User: What surface does this 64-residue minibinder cover on its target, a bacterial Tc1-like transposase DDE domain-containing protein?

Target: MKVLKKLLNNEIDHILFQDESIIRDYQALKSTWFEKGHQRIIPTYGKHQGVKLIGTLNYETGEIFCIERKCYDAKVFLEFLNMVVNKYPTGKIAIVLDNARIHHAKLLEDFLNENANRVELIFLPPYSPNLNLIEGLWKWLKEKVVYNVFYSSVKEIRQNVHLFLNEINKYPEKIIDRLCCKL

Starting binder: SPEKAEVARVLKELIEAGRKREALRYAEERVERKKQTASGLEYDDLEYFILVVIAETVVALRRQ

Predicted complex (target, then binder):
């Protein structure tokens, strides 16, 4: 794998793990089988609603950079890539991500060509979707924000998701310890 | 798993000793060996684990 060689030769200055996740009311989903034993859970504020996040985990610093968007399309991903480049104004950026169609969109070509000396996308093998390190962030967020908590609206979930993300970014060593040591 | 523990130990030792070509060769050989003897999910798991080990070791050396 060419990325391993670049890592070993110090040719990558920023190692980012990228993913998308939707955060929903966990309490409503978890209680399906225990409350009555006869129904399927209907989320209290509507089907398929939630907080849609796109973000990166910086493996070296523990920094979490997340934004919320209404959908995951190539235009949103391009917007996100531009934000990442601006966030890291110097050095080579490697972004580890899955093979979703939006990550291969033609819309991205001009950006990737113009930033070829600064940005490299490193696609995960098709058989390792659950090993992206940022997956640990989504699990941690759900555990602390959603698990065993009732919210009356998606707005409340959103507020608490953003509070959590802002709070953990104050403690990058805790992020590194929890998310970046997967040995 | 005992396999992952051995791979991590060997990679860390080689990288910390500055033996970068050997570390790369070892990583590539282990992935290829796993690919030949396992299902796709098992070799992908090892390959991703190797990426994480190398990233961790390189970052730890930069802190020094």
């Amino acid at each position: 794998m060419k990325v391993l060689k670049k890592l070993l030769n110090n040719e990558i200055d920023h190692i980012l793990f990228q993913d998308e996740s939707i955060i929903r009311d966990y309490q409503a989903l978890k209680s399906t089988w225990f409350e009555k034993g006869h129904q399927r859970i209907i989320p209290t504020y509507g089907k398929h609603q939630g907080v849609k996040l796109i973000g990166t985990l910086n493996y070296e610093t523990g920094e979490i950079f997340c934004i919320e968007r209404k959908c995951y399309d190539a235009k949103v991903f391009l917007e996100f890539l531009n934000m990442v480049v601006n966030k890291y104004p110097t050095g080579k950026i490697a972004i580890v991500l899955d093979n979703a169609r939006i990550h291969h969109a033609k819309l991205l070509e001009d950006f990737l060509n113009e930033n070829a000396n600064r940005v490299e996308l490193i696609f995960l093998p098709p058989y390792s979707p659950n090993l992206n390190l940022i997956e640990g962030l989504w699990k941690w967020l759900k555990e602390k924000v959603v698990y065993n908590v009732f919210y009356s609206s998606v707005k409340e979930i959103r507020q608490n998701v953003h509070l959590f993300l802002n709070e953990i970014n104050k403690y990058p060593e805790k992020i590194i310890d929890r998310l970046c040591c997967k040995l | 798993s005992p396999e992952k523990a051995e791979v991590a130990r060997v990679l860390k030792e080689l990288i910390e000793a500055g033996r970068k070509r050997e570390a790369l060769r070892y990583a590539e050989e282990r992935v290829e060996r796993k690919k030949q003897t396992a299902s796709g999910l098992e070799y992908d798991d090892l390959e991703y684990f190797i990426l994480v080990v190398i990233a961790e070791t390189v970052v730890a050396l930069r802190r020094q």

Expert: It covers a largely hydrophobic surface: the target's helical Leu4, Leu7 and Leu8, the stretch from Leu124 to Leu131, and a patch formed by Tyr59, Glu60 and Leu183. All structures and binding effects here are model predictions, so experiments might show otherwise. Each round is compared with the template, meaning the best design so far.

User: True or false: tryptophan in place of Ile54 would outperform the starting template.

Expert: False, it is predicted to bind far worse. Ile54 rests against the target's Leu4, Leu7 and Leu8, and the variant has no reliable docked structure. The large ring probably cannot fit among those leucines.

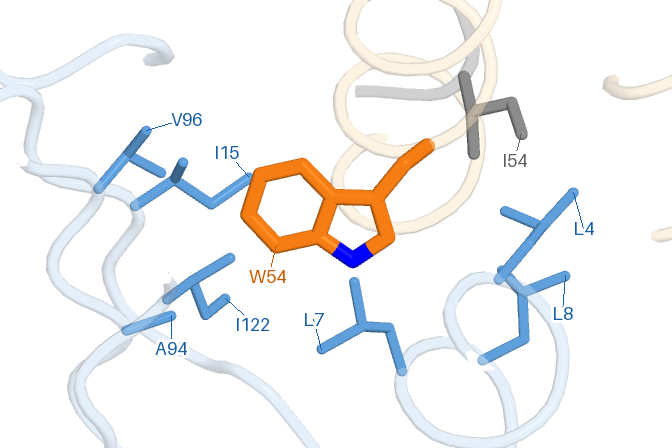
Tryptophan (orange) in place of Ile54 (gray), with target residues in blue, including Leu4, Leu7 and Leu8. Each close-up shows one of several predicted models, with close polar atoms joined by dashes; the text goes by what most predictions agree on, which may be fewer bonds.

User: Is phenylalanine in place of Ala27 harmful or helpful to the complex?

Expert: Harmful, by prediction. Ala27 only grazes the target's Leu4, and the variant cannot be placed with confidence. There may be room here for only a small side chain.

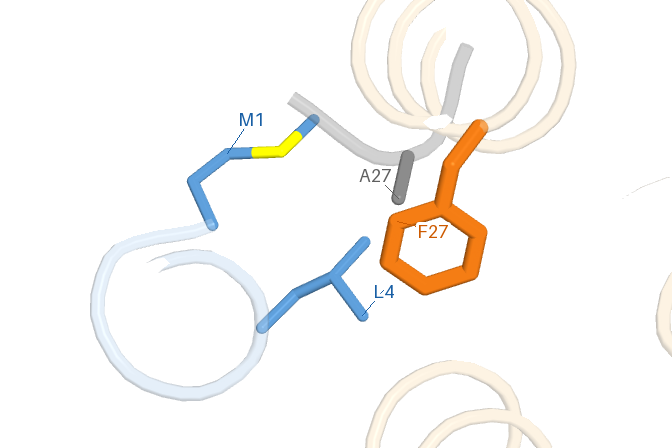
Phenylalanine in place of Ala27, with target Met1 and Leu4.

User: In what direction, if any, would proline in place of Glu28 and glycine in place of Ala55 move binding?

Expert: Sharply downward, in the model. Glu28 just brushes target Met1, as Ala55 does target Ile15 and Tyr59. No dependable complex emerges. Both swaps could destabilize binder helices, but their effects cannot be separated.

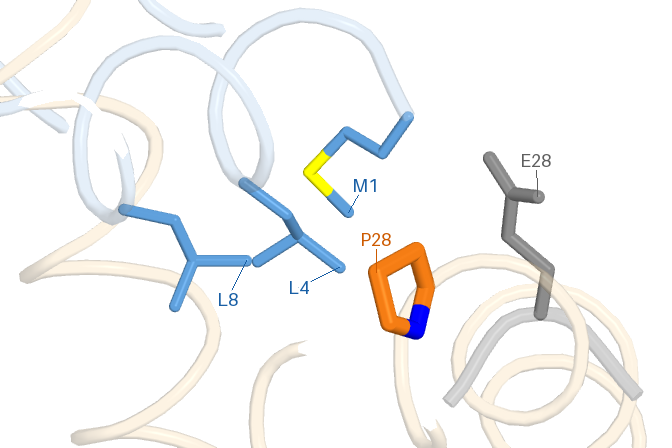
Proline in place of Glu28, overlaid on the template's pose, with target Met1, Leu4 and Leu8.

User: Does proline in place of Leu24, with alanine in place of Leu41, improve binding?

Expert: No, predicted binding worsens. Leu24 lies against target Leu4, Lys5 and Leu8, and Leu41 against target Tyr127. The variant's placement is uncertain, though lost hydrophobic surface and a proline-distorted second helix are both plausible causes.

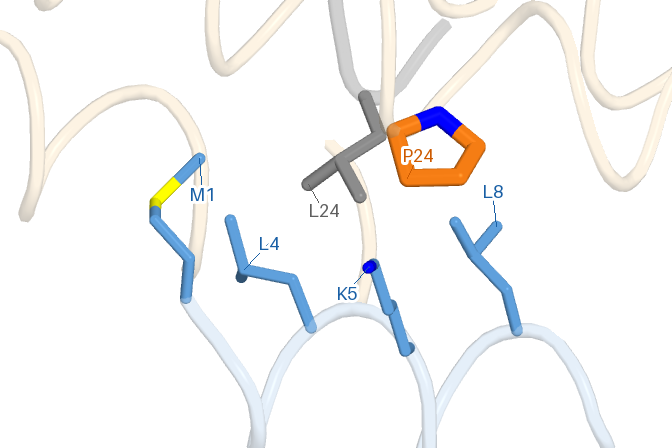
Proline in place of Leu24, with target Met1, Leu4, Lys5 and Leu8.

User: Rate tyrosine in place of Leu24 together with arginine in place of Glu56.

Expert: Neutral, most likely, for predicted binding. Tyr24 keeps target Lys5 and Leu8 but trades Leu4 for Met1. Arg56 retains the contacts with target Tyr59 and Leu183, adding hydrogen bonds to the former and to the latter's backbone. These bring no net gain, so the template stays.

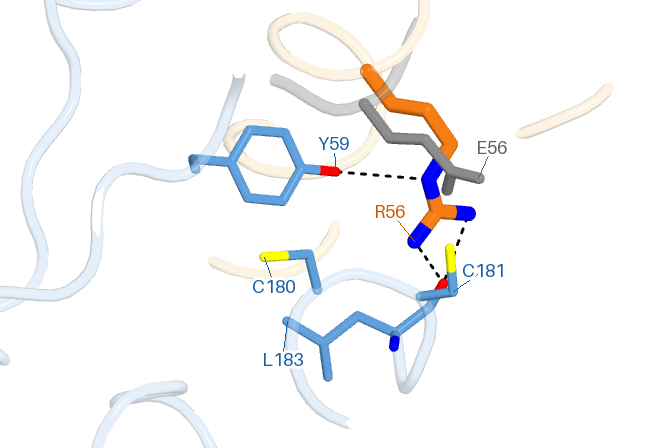
Arginine in place of Glu56, with target Tyr59, Cys180, Cys181 and Leu183.

User: True or false: aspartate in place of Val59 would beat the template.

Expert: False, it is expected to bind far worse. Val59 sits against target Tyr59 and Glu60, whereas the variant finds no convincing fit. Aspartate probably sacrifices nonpolar contact while repelling that glutamate.

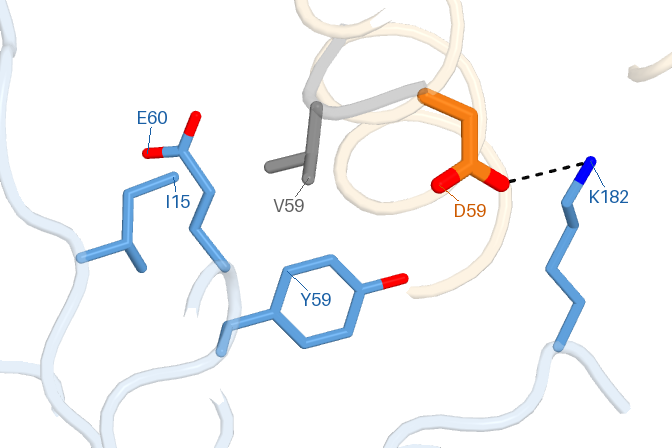
Aspartate in place of Val59, with target Ile15, Tyr59, Glu60 and Lys182.

User: Would tyrosine in place of Ile54 help or harm the complex?

Expert: It greatly harms modelled binding. Isoleucine's fit against target Leu4, Leu7 and Leu8 gives way to no trustworthy arrangement. As with tryptophan, an aromatic ring seems too bulky here.

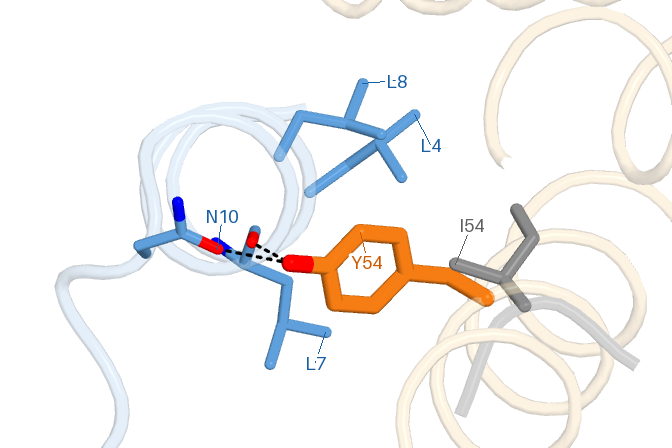
Tyrosine in place of Ile54, with target Leu4, Leu7, Leu8 and Asn10.

User: Which way would binding move with valine in place of Leu41 and leucine in place of Ile50?

Expert: Predicted binding stays about level. Val41 loses target Tyr127, and Leu50 only skims target Leu4, which Ile50 presses against. The binder's Leu24 also leaves target Leu4, and its Glu56 leaves target Tyr59. The contacts don't explain why this costs so little. Neither swap is kept.

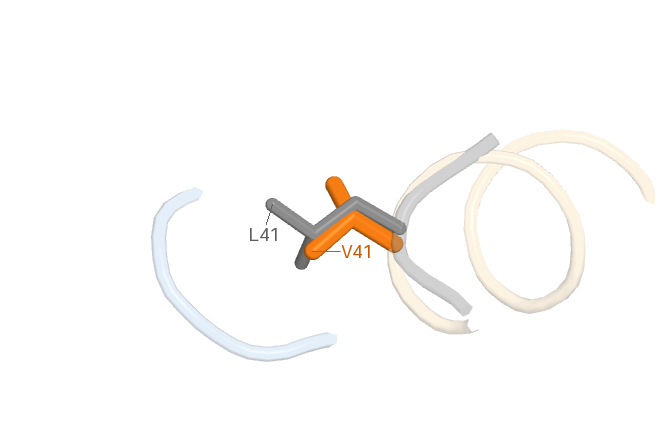
Valine in place of Leu41, with the template overlaid on the new pose and no target residue near enough to draw.

User: Does methionine in place of Lys20 improve binding?

Expert: No, it is computed to be roughly neutral and is not kept. Both side chains lean on target Leu8, but methionine loses lysine's hydrogen bond to that residue's backbone. The bond apparently contributes little.

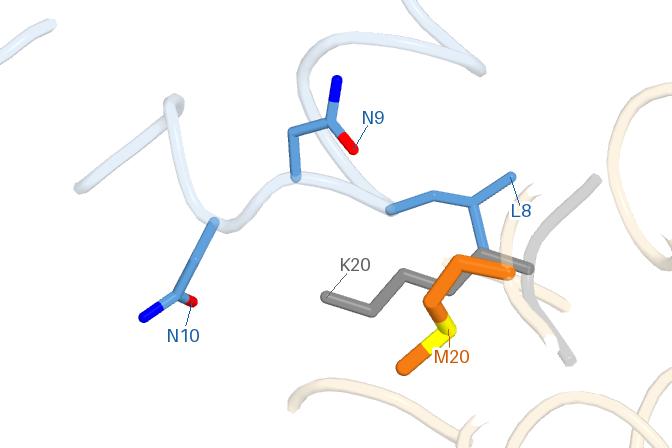
Methionine in place of Lys20, with target Leu8, Asn9 and Asn10.

User: How do you rate phenylalanine in place of Leu24 plus asparagine in place of Arg62?

Expert: Most likely very harmful, the predictions say. Leu24 covers target Leu4, Lys5 and Leu8, while Arg62 forms a salt bridge with target Glu60 and a hydrogen bond to the backbone of target Ile12. The variant has no credible bound structure. Short, uncharged asparagine cannot supply that bridge, but phenylalanine may share the blame.

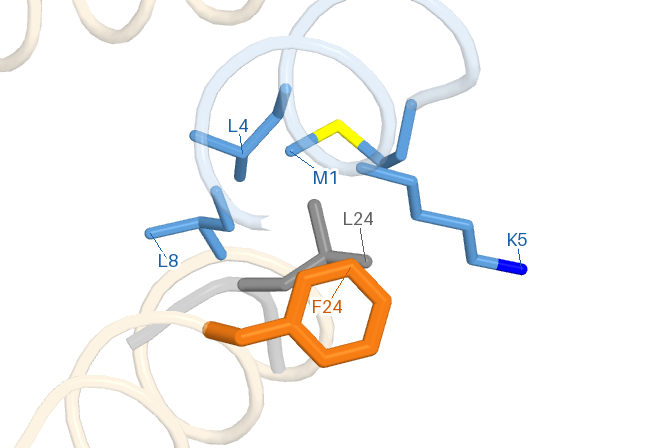
Phenylalanine in place of Leu24, with target Met1, Leu4, Lys5 and Leu8.

User: True or false: valine in place of Glu28 with tyrosine in place of Ile50 would outperform the template.

Expert: False, predicted binding falls far short. Glu28 has only a glancing contact with target Met1, while Ile50 abuts target Leu4. The new contacts are uncertain. Tyrosine might crowd the target's helix, or valine might weaken the binder's second helix.

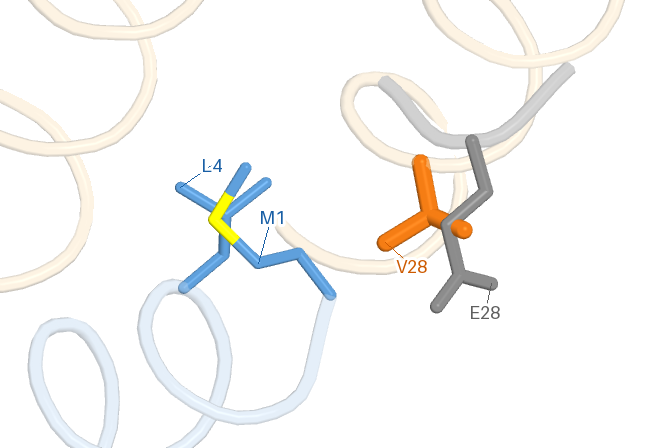
Valine in place of Glu28, overlaid on the template's pose, with target Met1 and Leu4.

User: Is histidine in place of Asp45 harmful or helpful?

Expert: Helpful, by a large predicted margin. Asp45, in the binder's third helix, hardly reaches target Leu131. Histidine settles against target Pro125 and hydrogen-bonds to target Ser128, although binder Glu56 loses target Tyr59. A ring with polar nitrogens seems well suited to a loop offering both proline and serine. This variant becomes the template.

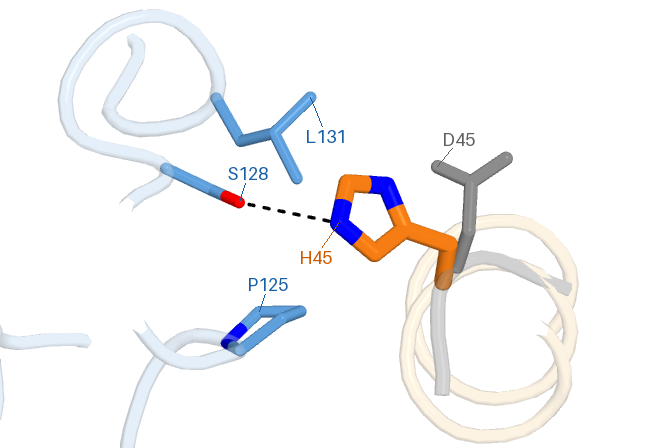
Histidine in place of Asp45, with the earlier binder overlaid on the new pose, beside target Pro125, Ser128 and Leu131.

User: In what direction, if any, would tyrosine in place of Ala55 move binding?

Expert: Downward, by prediction. Tyrosine turns alanine's faint contacts with target Leu7, Ile15 and Tyr59 into firm ones, and binder Glu56 regains target Tyr59. However, His45 loses its hydrogen bond to target Ser128. The added bulk may shift the binder, so that more contact in one place spoils the fit in another. Alanine stays.

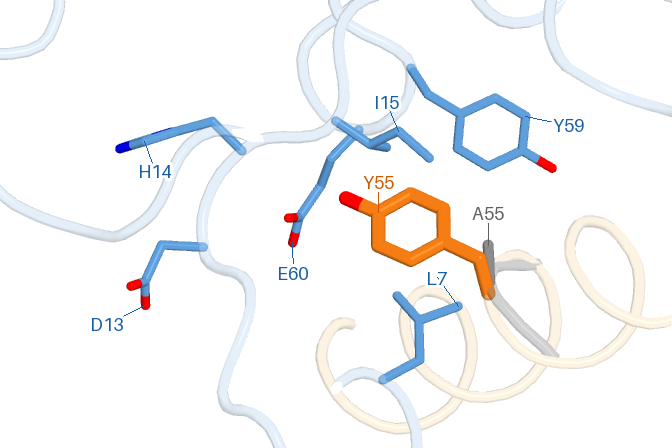
Tyrosine in place of Ala55, with target residues including Leu7, Ile15 and Tyr59.

User: Does aspartate in place of Leu41 improve binding?

Expert: No, modelled binding is about the same, so leucine stays. In this template Leu41 rests on target Pro126, which aspartate scarcely meets, and binder Phe49 loses target Leu183 in the variant. Tolerance of a charge suggests that position 41 is peripheral.

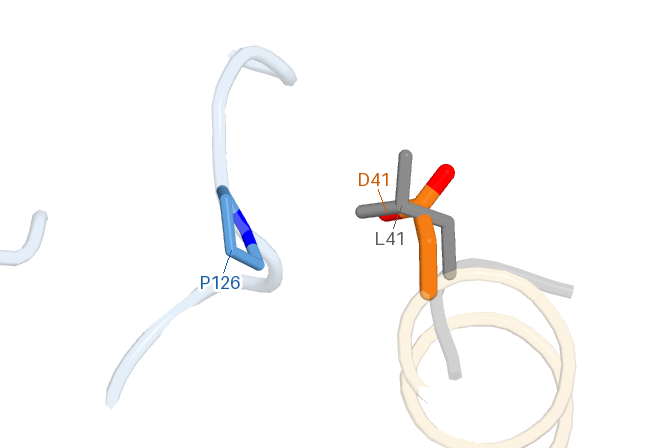
Aspartate in place of Leu41, with target Pro126.

User: Rate phenylalanine in place of Leu51.

Expert: Beneficial, most likely, for predicted binding. Leu51 contacts target Val3, Leu4 and Ile122. Phenylalanine keeps these and reaches target Leu7 and Val96 too, while the binder's Glu28 and Val31 lose target Met1. The ring appears to fill a hydrophobic hollow between the target's helix and strands. Phe51 joins His45 in the template.

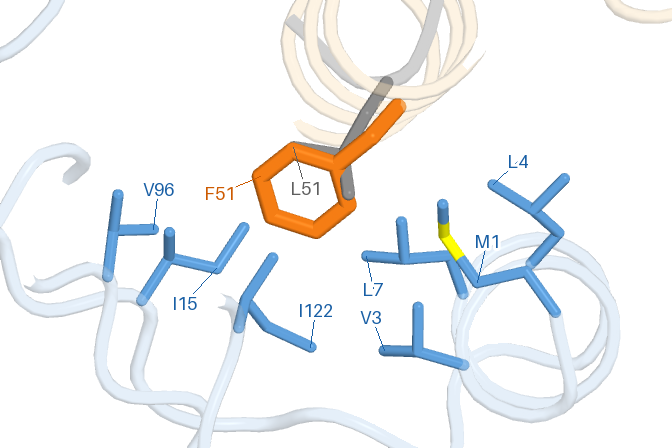
Phenylalanine in place of Leu51, with target residues including Val3, Leu4, Leu7, Val96 and Ile122.

User: True or false: methionine in place of Val31 with alanine in place of Asp44 would outperform the template.

Expert: True, the pair is predicted to bind better and is carried forward. Val31 has no consistent target contact, whereas the longer methionine reaches target Leu4. Ala44 touches target Pro125 as aspartate does, but without a charge beside that nonpolar ring. Either swap or both could account for the gain, which comes although the binder's Lys20 and Arg62 lose their hydrogen bonds to the target backbone at Leu8 and Ile12, respectively.

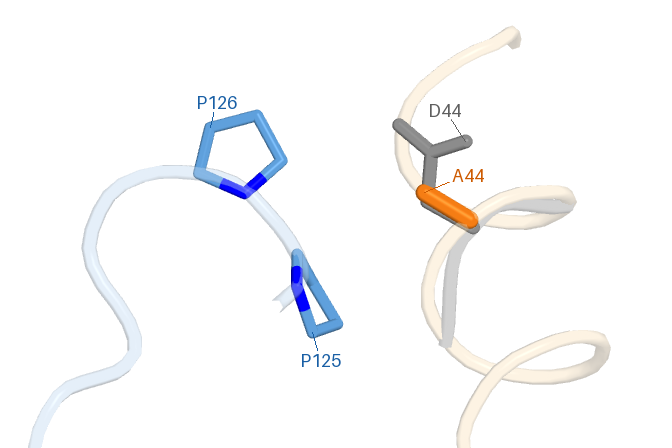
Alanine in place of Asp44, with target Pro125 and Pro126.

User: Which design ranks highest overall?

Expert: The one carrying Met31, Ala44, His45 and Phe51. It is predicted to bind far better than the start, with a confidently modelled interface.

Its sequence: SPEKAEVARVLKELIEAGRKREALRYAEERMERKKQTASGLEYAHLEYFIFVVIAETVVALRRQ

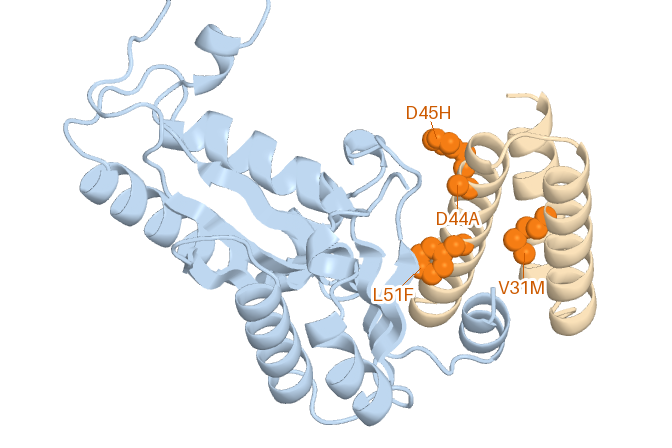
The whole final complex, with the target pale blue, the binder pale orange and side chains that differ from the start as orange spheres.

User: What does this target want from a binder?

Expert: The predictions favor a hydrophobic face with carefully sized side chains. Around the target's Leu4, Leu7 and Leu8, that means an aromatic ring at binder position 51 but compact isoleucine at 54, supported by the binder's Ile15, Leu24, Met31 and Ile50.

Near target Pro125, they favor histidine at binder position 45, which also hydrogen-bonds to target Ser128. The binder's Tyr48, never varied, lies against the same loop and bonds to the backbone of target Leu131. Beside target Glu60, the best design keeps nonpolar Val59 and positively charged Arg62. Binder positions 20 and 41 appear more forgiving.

The predictions argue against large rings at binder positions 27, 54 and 55, and against a negative charge at 59. Proline or glycine within the binder's helices also looks risky, though that evidence comes only from paired swaps.